Substitutions in a minibinder against a halobacterial winged helix-turn-helix protein

The target is a winged helix-turn-helix domain-containing protein from Halobacteria.

Target sequence: MSRKPARWMCTLDERILEHLSEDPWSTPKYMSRAIKLTASRGRVEERCLMLSQVGLIAPIFNDSNMYEITGEGEEYLDGELDAENRPRPSPRARQDR

Starting binder sequence: QRYRRYFYRDSRRFRRELRVERKKLRRLFRFIEEGADRRMLRRMLRMLQRIYEVFMAGDDSEETREIRRMLDEAWRKLNQ

The two are predicted to dock like this:
Amino acid sequence: MSRKPARWMCTLDERILEHLSEDPWSTPKYMSRAIKLTASRGRVEERCLMLSQVGLIAPIFNDSNMYEITGEGEEYLDGELDAENRPRPSPRARQDR
Amino acid sequence: QRYRRYFYRDSRRFRRELRVERKKLRRLFRFIEEGADRRMLRRMLRMLQRIYEVFMAGDDSEETREIRRMLDEAWRKLNQ
């Protein structure tokens, strides 16, 4: 079943979700080295904040930058969730870093 | 008919939860081997234990029993 991405999503988001589905509990630093798509730690962190805002991933603790994929993130990867028909992430929330 | 569809979806979601829990336990064991901070490891284990108690403890499948055994082993390693 084909995935149903939202217009705000990019290729790196797909790689992050795929990574966390197979190797849970990863930081942006770890993922920037593990994902074959070239991306800085900062860019991966930005995408993680956006994916977390919409509930496709979540930090494992409120005070952590280590992430896990959620059930909704798994549904997205399986083509069972339409990301376009969900609330969009807020760009301004990520600027506090 | 509705009951059958509902039952079918619940079973698949439950199987996914089992698979995810096992993957996280395997990751936890790798963290233990790598010498990660034990306080952080205990927080992770408590989270996995809670998920087991809420969603899995009433199930008598081999997958659930394996998860229980992995939890017990992890507690033993972190309580040494």

All structures and binding changes here are computed, not measured, and reflect how a model judges each variant's interface.

In round 1, changing binder Arg16 to Ser and Arg43 to Glu severely compromises predicted affinity. In the starting design, the initial baseline, Arg16 on helix 1 lies against target Glu74 and forms salt bridges with Glu75, Asp78 and Glu80. Arg43 on helix 2 rests on target Phe61 and pairs with Asp63. The variant cannot be placed reliably, perhaps because it gives up positive charge facing an acidic surface.

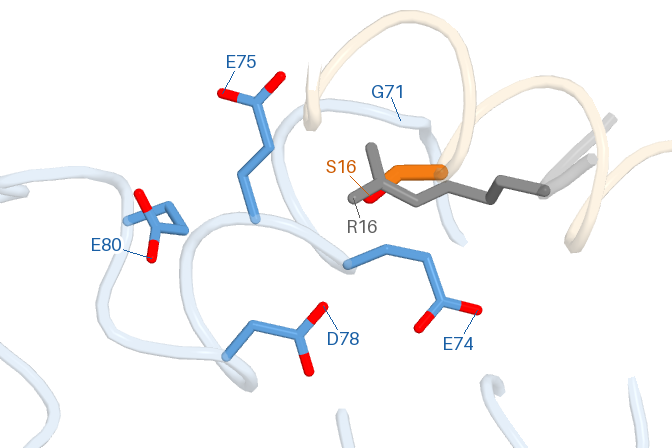
Binder Arg16 to Ser near target Glu74, Glu75, Asp78 and Glu80, with the old side chain gray, the new one orange and the target's residues blue. Only one of the repeated predictions is pictured each time, with dashes for its possible hydrogen bonds; some don't hold up in repeat predictions, and the text doesn't count them.

With Arg43 to Lys and Leu48 to Ile in round 2, the interface is predicted to bind worse. Lys43 stays on target Phe61 but misses Asp63, and binder Arg16 loses target Glu75. Ile48, on helix 2, touches target Trp25 as leucine does, and binder Met47 gains target Ile60. The lost charge pairs may contribute, although neither substitution is tested alone.

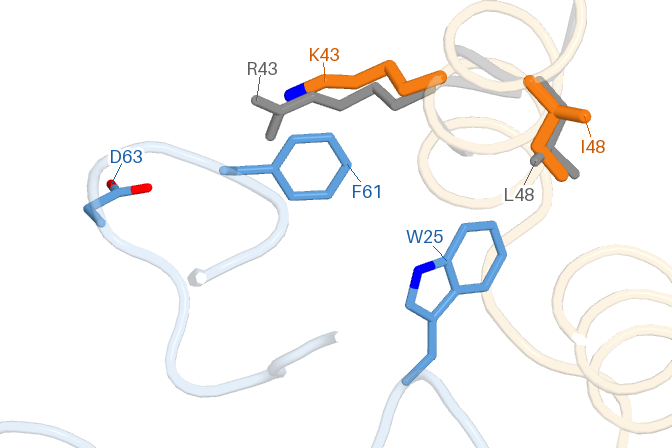
Binder Arg43 to Lys and Leu48 to Ile, with target Trp25, Phe61 and Asp63.

Round 3, Arg12 to His with Leu48 to Phe, is classed as affinity-lowering by the prediction, and no dependable pose emerges. Histidine, mostly uncharged, is a poor substitute for the salt bridge from Arg12 on helix 1 to target Glu80, while phenylalanine may be too bulky beside target Trp25.

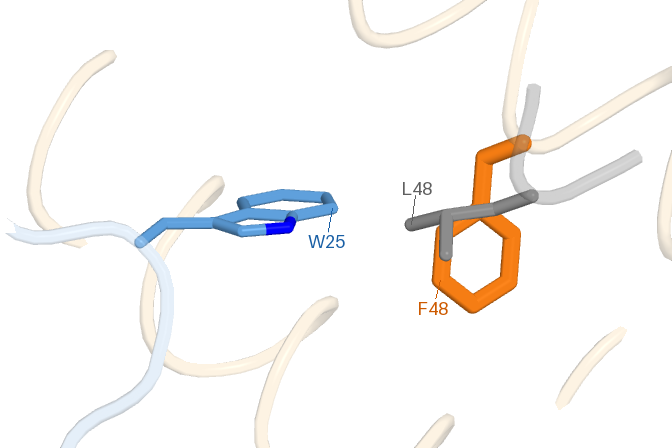
Binder Leu48 to Phe beside target Trp25.

Following Arg30 to Lys, Arg43 to Glu and Met47 to Phe in round 4, predicted binding is sharply reduced. In the baseline, Arg30 on helix 1 pairs with target Asp23 and Met47 on helix 2 lies against target Trp25. The new pose is uncertain, but Glu43 recurs from round 1, suggesting that an acid is unwelcome near target Asp63.

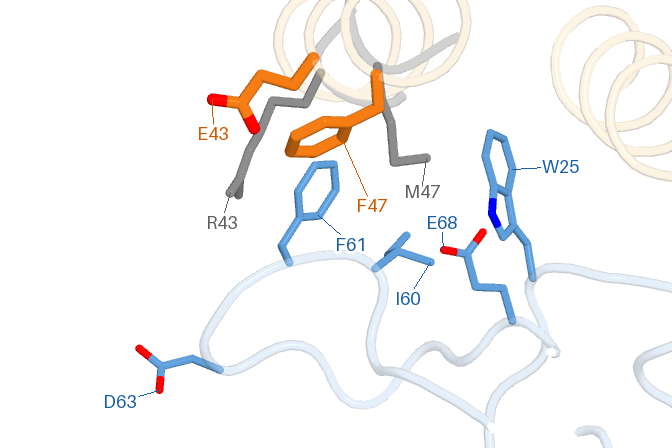
Binder Met47 to Phe and Arg43 to Glu, with target Trp25, Ile60, Phe61, Asp63 and Glu68.

In round 5, changing Arg27 to Lys, Met40 to Leu and Leu71 to Ile helps predicted binding. Lys27, on helix 1, keeps arginine's contacts with target Asp23 and Trp25 and adds hydrogen bonds to the backbone of Pro24 and Trp25 in the same loop. Leu40, on helix 2, settles onto target Phe61, which methionine only grazes, and binder Lys23 gains packing against target Glu22. Ile71, on helix 3, has no lasting contact. The additions seem to outweigh the loss of binder Met44's contact with target Ile60 and of the same salt bridges lost in round 2, which are evidently dispensable here. This variant becomes the baseline.

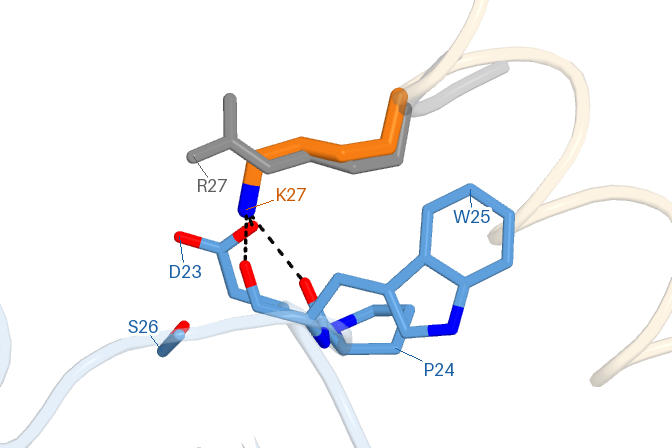
Binder Arg27 to Lys, with target Asp23, Pro24, Trp25 and Ser26.

In round 6, combining Leu28 to Ala, Arg43 to Tyr and Met44 to Glu greatly weakens modelled affinity and leaves the pose unresolved. Baseline Leu28 on helix 1 and Met44 on helix 2 both cover target Trp25, while Met44 and Arg43 touch target Phe61. Shortening one hydrophobic side chain and charging another probably spoils this aromatic packing; the tyrosine's effect cannot be separated.

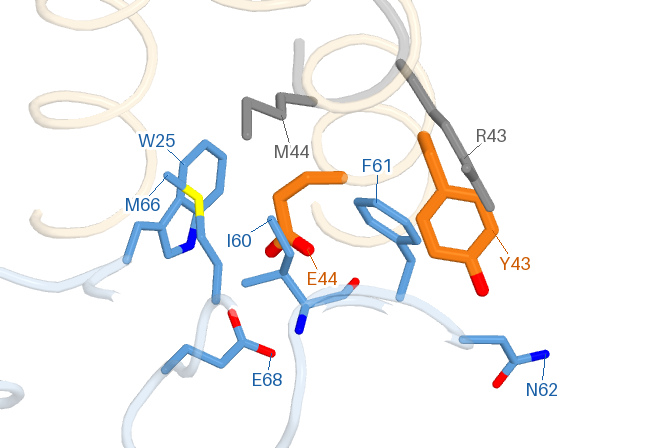
Binder Met44 to Glu and Arg43 to Tyr, with target Trp25, Ile60, Phe61 and Met66.

For the round 7 variant, Glu17 to Asp with Met44 to Leu, the interface is expected to bind better. Leu44 retains methionine's contacts with target Trp25 and Phe61, and position 17 on helix 1 makes no persistent contact in either form. Binder Val20 now reaches target Glu74, but these small differences do not clearly explain the gain. Both substitutions enter the baseline.

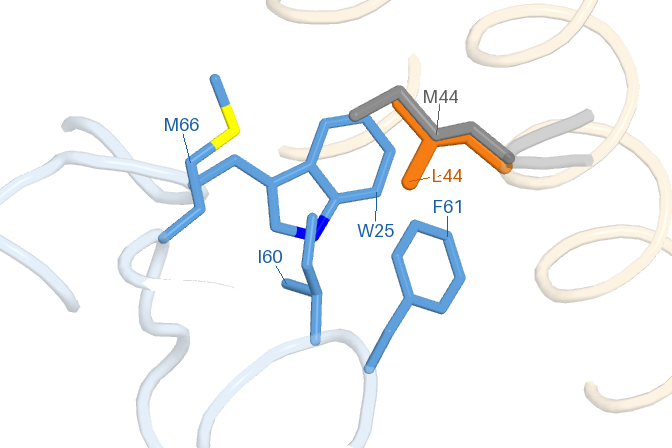
Binder Met44 to Leu, with target Trp25, Ile60, Phe61 and Met66.

Round 8, Phe31 to Met with Met47 to Arg, is predicted to be affinity-lowering. Phe31 on helix 1 spans target Trp25 and Met66, whereas methionine keeps only Trp25. Arg47 leaves the tryptophan to touch target Ile60 and pair with Glu68 on a strand. The new salt bridge apparently fails to repay the lost hydrophobic packing.

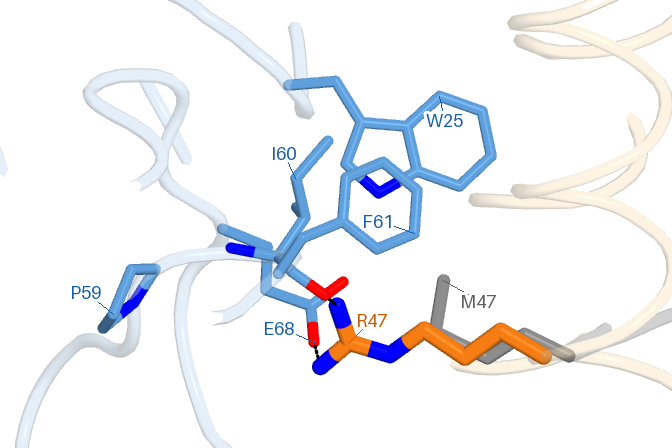
Binder Met47 to Arg, with target Trp25, Ile60, Phe61 and Glu68.

After Arg39 to Gly, Leu44 to Met and Glu53 to Asp in round 9, computed binding is essentially unaltered. Positions 39 and 53, on helix 2, have no stable target contact before or after. Met44 adds target Ile60 and Met66, but binder Val20 and Lys27 lose their packing on target Glu74 and Trp25, respectively. Position 44 seems to accept either hydrophobic residue, and the baseline stays.

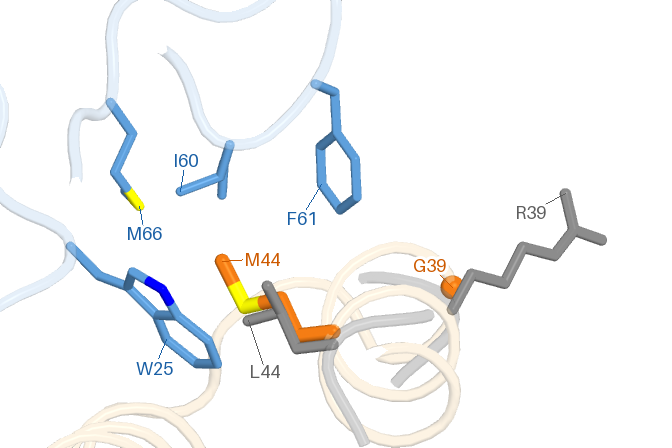
Binder Leu44 to Met and Arg39 to Gly, with target Trp25, Ile60, Phe61 and Met66.

In round 10, changing Arg2 to Leu and Leu48 to Trp badly hurts predicted binding, with no trustworthy pose. Arg2, at the start of helix 1, does not engage the target in the baseline. Suspicion therefore falls on Trp48, which, like Phe48 earlier, may crowd target Trp25.

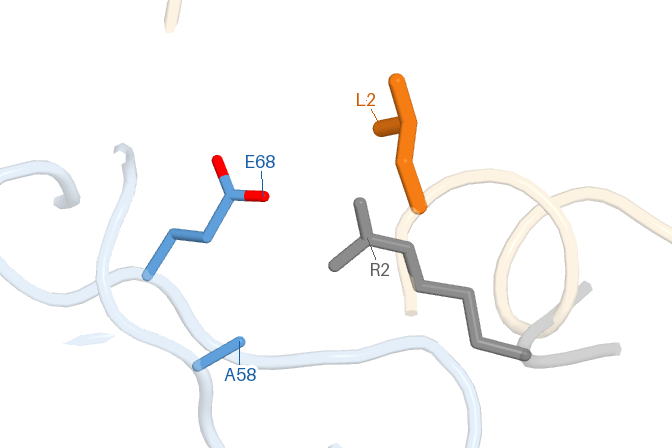
Binder Arg2 to Leu, laid onto the baseline pose, with target Ala58 and Glu68.

In round 11, the Lys23 to Met and Lys27 to Met substitutions strongly compromise expected affinity. Baseline Lys23, on helix 1, pairs with target Glu22, touches Pro24 and hydrogen-bonds to the Ser21 backbone, while Lys27 grips the adjoining target loop. Methionine has a similar length but no charged amino group, so losing both polar anchors could explain why the model finds no convincing pose.

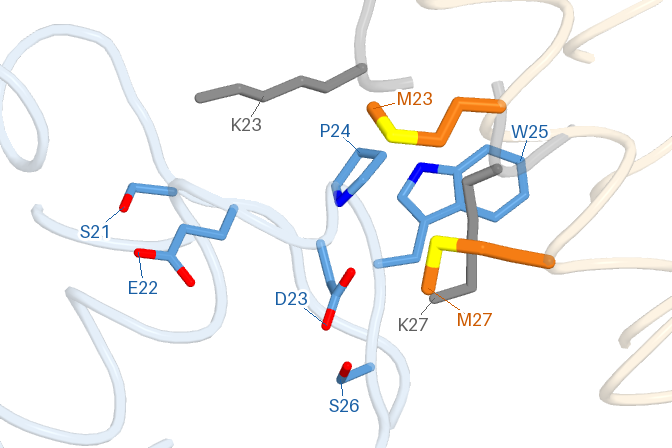
Binder Lys27 to Met and Lys23 to Met, with target Ser21 through Ser26.

With Tyr6 to His, Arg13 to Asn and Lys23 to Gln in round 12, the modelled interface binds far worse. On helix 1, position 6 remains without regular contacts, Asn13 drops arginine's salt bridge to target Glu75, and Gln23 keeps none of lysine's interactions. Binder Arg16, Val20 and Leu28 also lose target Glu80, Glu74 and Trp25, respectively, suggesting that the helix loosens without these charges.

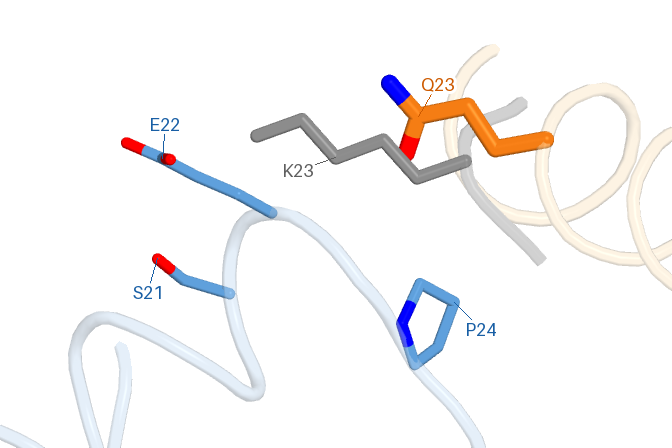
Binder Lys23 to Gln, with target Ser21, Glu22 and Pro24.

Round 13, combining Lys23 to Arg, Lys24 to Ile and Met47 to Leu, is computed to be strongly affinity-lowering. Baseline Lys24, on helix 1, lies across target Pro24 and Trp25 and pairs with Glu68, a salt bridge that isoleucine cannot make. That is a plausible cause, but without a reliable pose the two more conservative substitutions cannot be cleared.

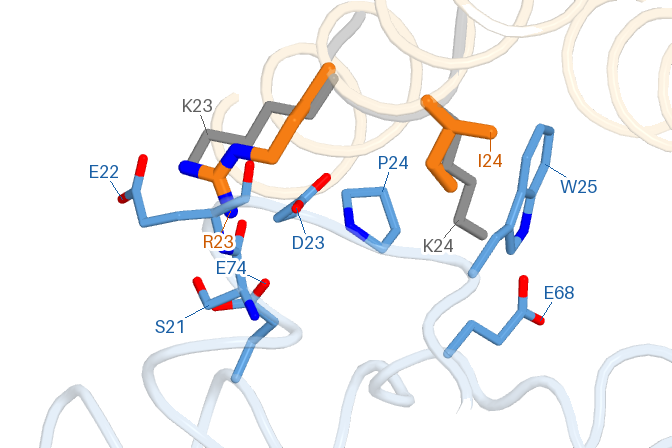
Binder Lys23 to Arg and Lys24 to Ile, laid onto the baseline pose, with target Glu22, Pro24, Trp25 and Glu68.

Following Arg16 to Lys and Lys23 to Glu in round 14, predicted binding falls steeply and the placement becomes uncertain. Glu23 would put like charge beside target Glu22. Lys16 stays positive but may bridge target Asp78 and Glu80 less readily than arginine's broad guanidinium group.

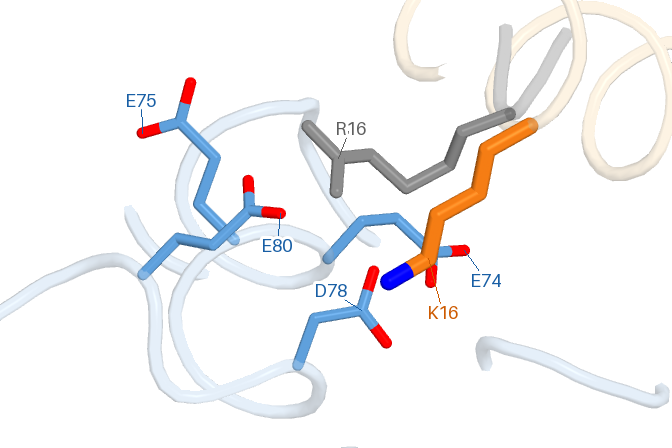
Binder Arg16 to Lys, laid onto the baseline pose, with target Glu74, Glu75, Asp78 and Glu80.

In round 15, changing Val20 to Ser and Leu48 to Val helps binding in the model. Ser20, on helix 1, gives up valine's contact with target Glu74, while Val48 still touches target Trp25. Binder Met47 moves from Trp25 to target Phe61, and Lys27 adds packing on target Asp23. A smaller residue at 48 may let the helices seat better, or serine may better suit its acidic surroundings. Both are carried into the baseline.

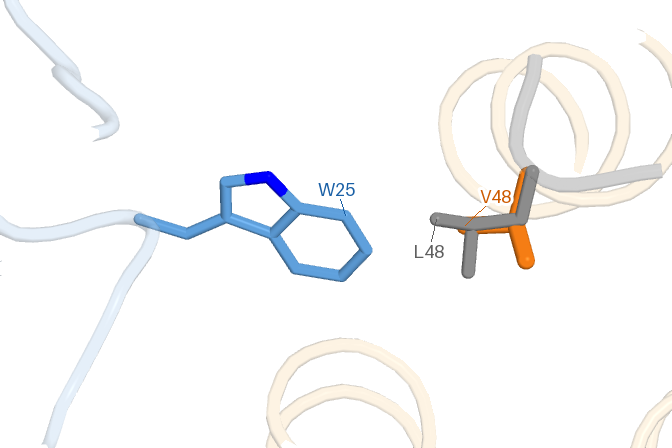
Binder Leu48 to Val beside target Trp25.

In round 16, Arg39 to Ala with Leu40 to Phe largely spares predicted affinity. Position 39 again makes no sustained contact. Phe40 extends leucine's contact with target Phe61 to Ile60 and Met66, but the wider coverage brings no evident benefit, and the baseline is kept.

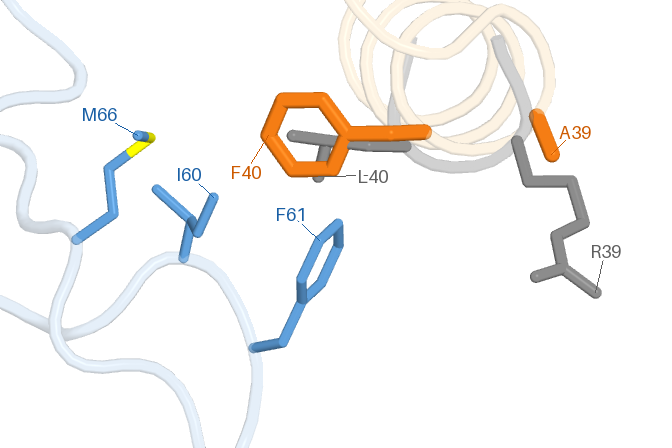
Binder Leu40 to Phe and Arg39 to Ala, with target Ile60, Phe61 and Met66.

For the round 17 variant, Arg16 to Leu with Lys23 to Met, the interface is predicted to bind about as well as the baseline. Leu16 loses all of arginine's contacts, and Met23 keeps only the packing on target Glu22 and Pro24. The pose shifts, however, so that binder Arg4, Tyr6 and Arg9 engage target Glu80, Glu75 and Glu68, respectively. These contacts may compensate, so the result says little about tolerance in the original pose. The baseline is unchanged.

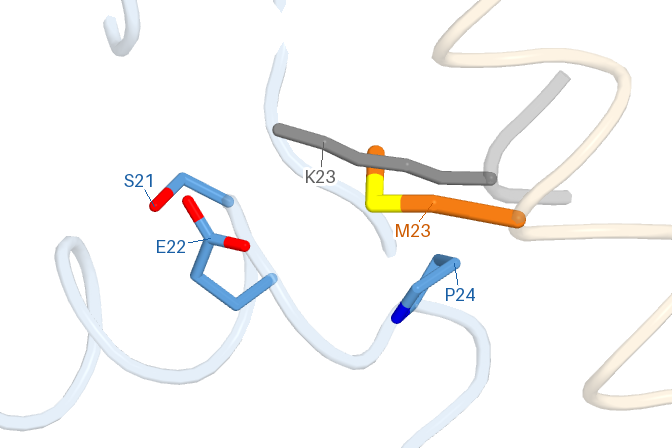
Binder Lys23 to Met, with target Ser21, Glu22 and Pro24.

The best design is thus the round 15 variant, which carries Asp17, Ser20, Lys27, Leu40, Leu44, Val48 and Ile71. It has a confidently modelled interface and is predicted to bind far better than the start.

Final binder sequence: QRYRRYFYRDSRRFRRDLRSERKKLRKLFRFIEEGADRRLLRRLLRMVQRIYEVFMAGDDSEETREIRRMIDEAWRKLNQ

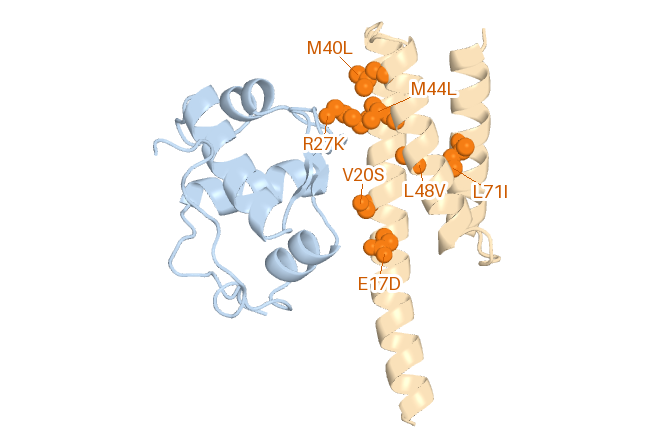
The final complex, with the target pale blue, the binder pale orange and side chains that differ from the start as orange spheres.

The predictions favor a binder that covers the target's aromatic residues and surrounds them with positive charge. Binder Leu28, Phe31, Leu44 and Val48 pack around target Trp25, and Leu40, Arg43, Leu44 and Met47 cover target Phe61. Leucine or methionine serves at 44, leucine or phenylalanine at 40, and a small hydrophobic residue appears best at 48. Along helix 1, the favored pose uses Arg13 and Arg16 against the target's acidic stretch from Glu74 to Glu80, Lys23 against Glu22, Lys24 against Glu68, and Lys27 and Arg30 against Asp23, with Lys27 also bonding to the loop backbone. Although every substitution was tested in combination, the predictions argue against acids at binder positions 23, 43 and 44, aromatic bulk at 48, and removing helix 1's interface charges without replacement contacts.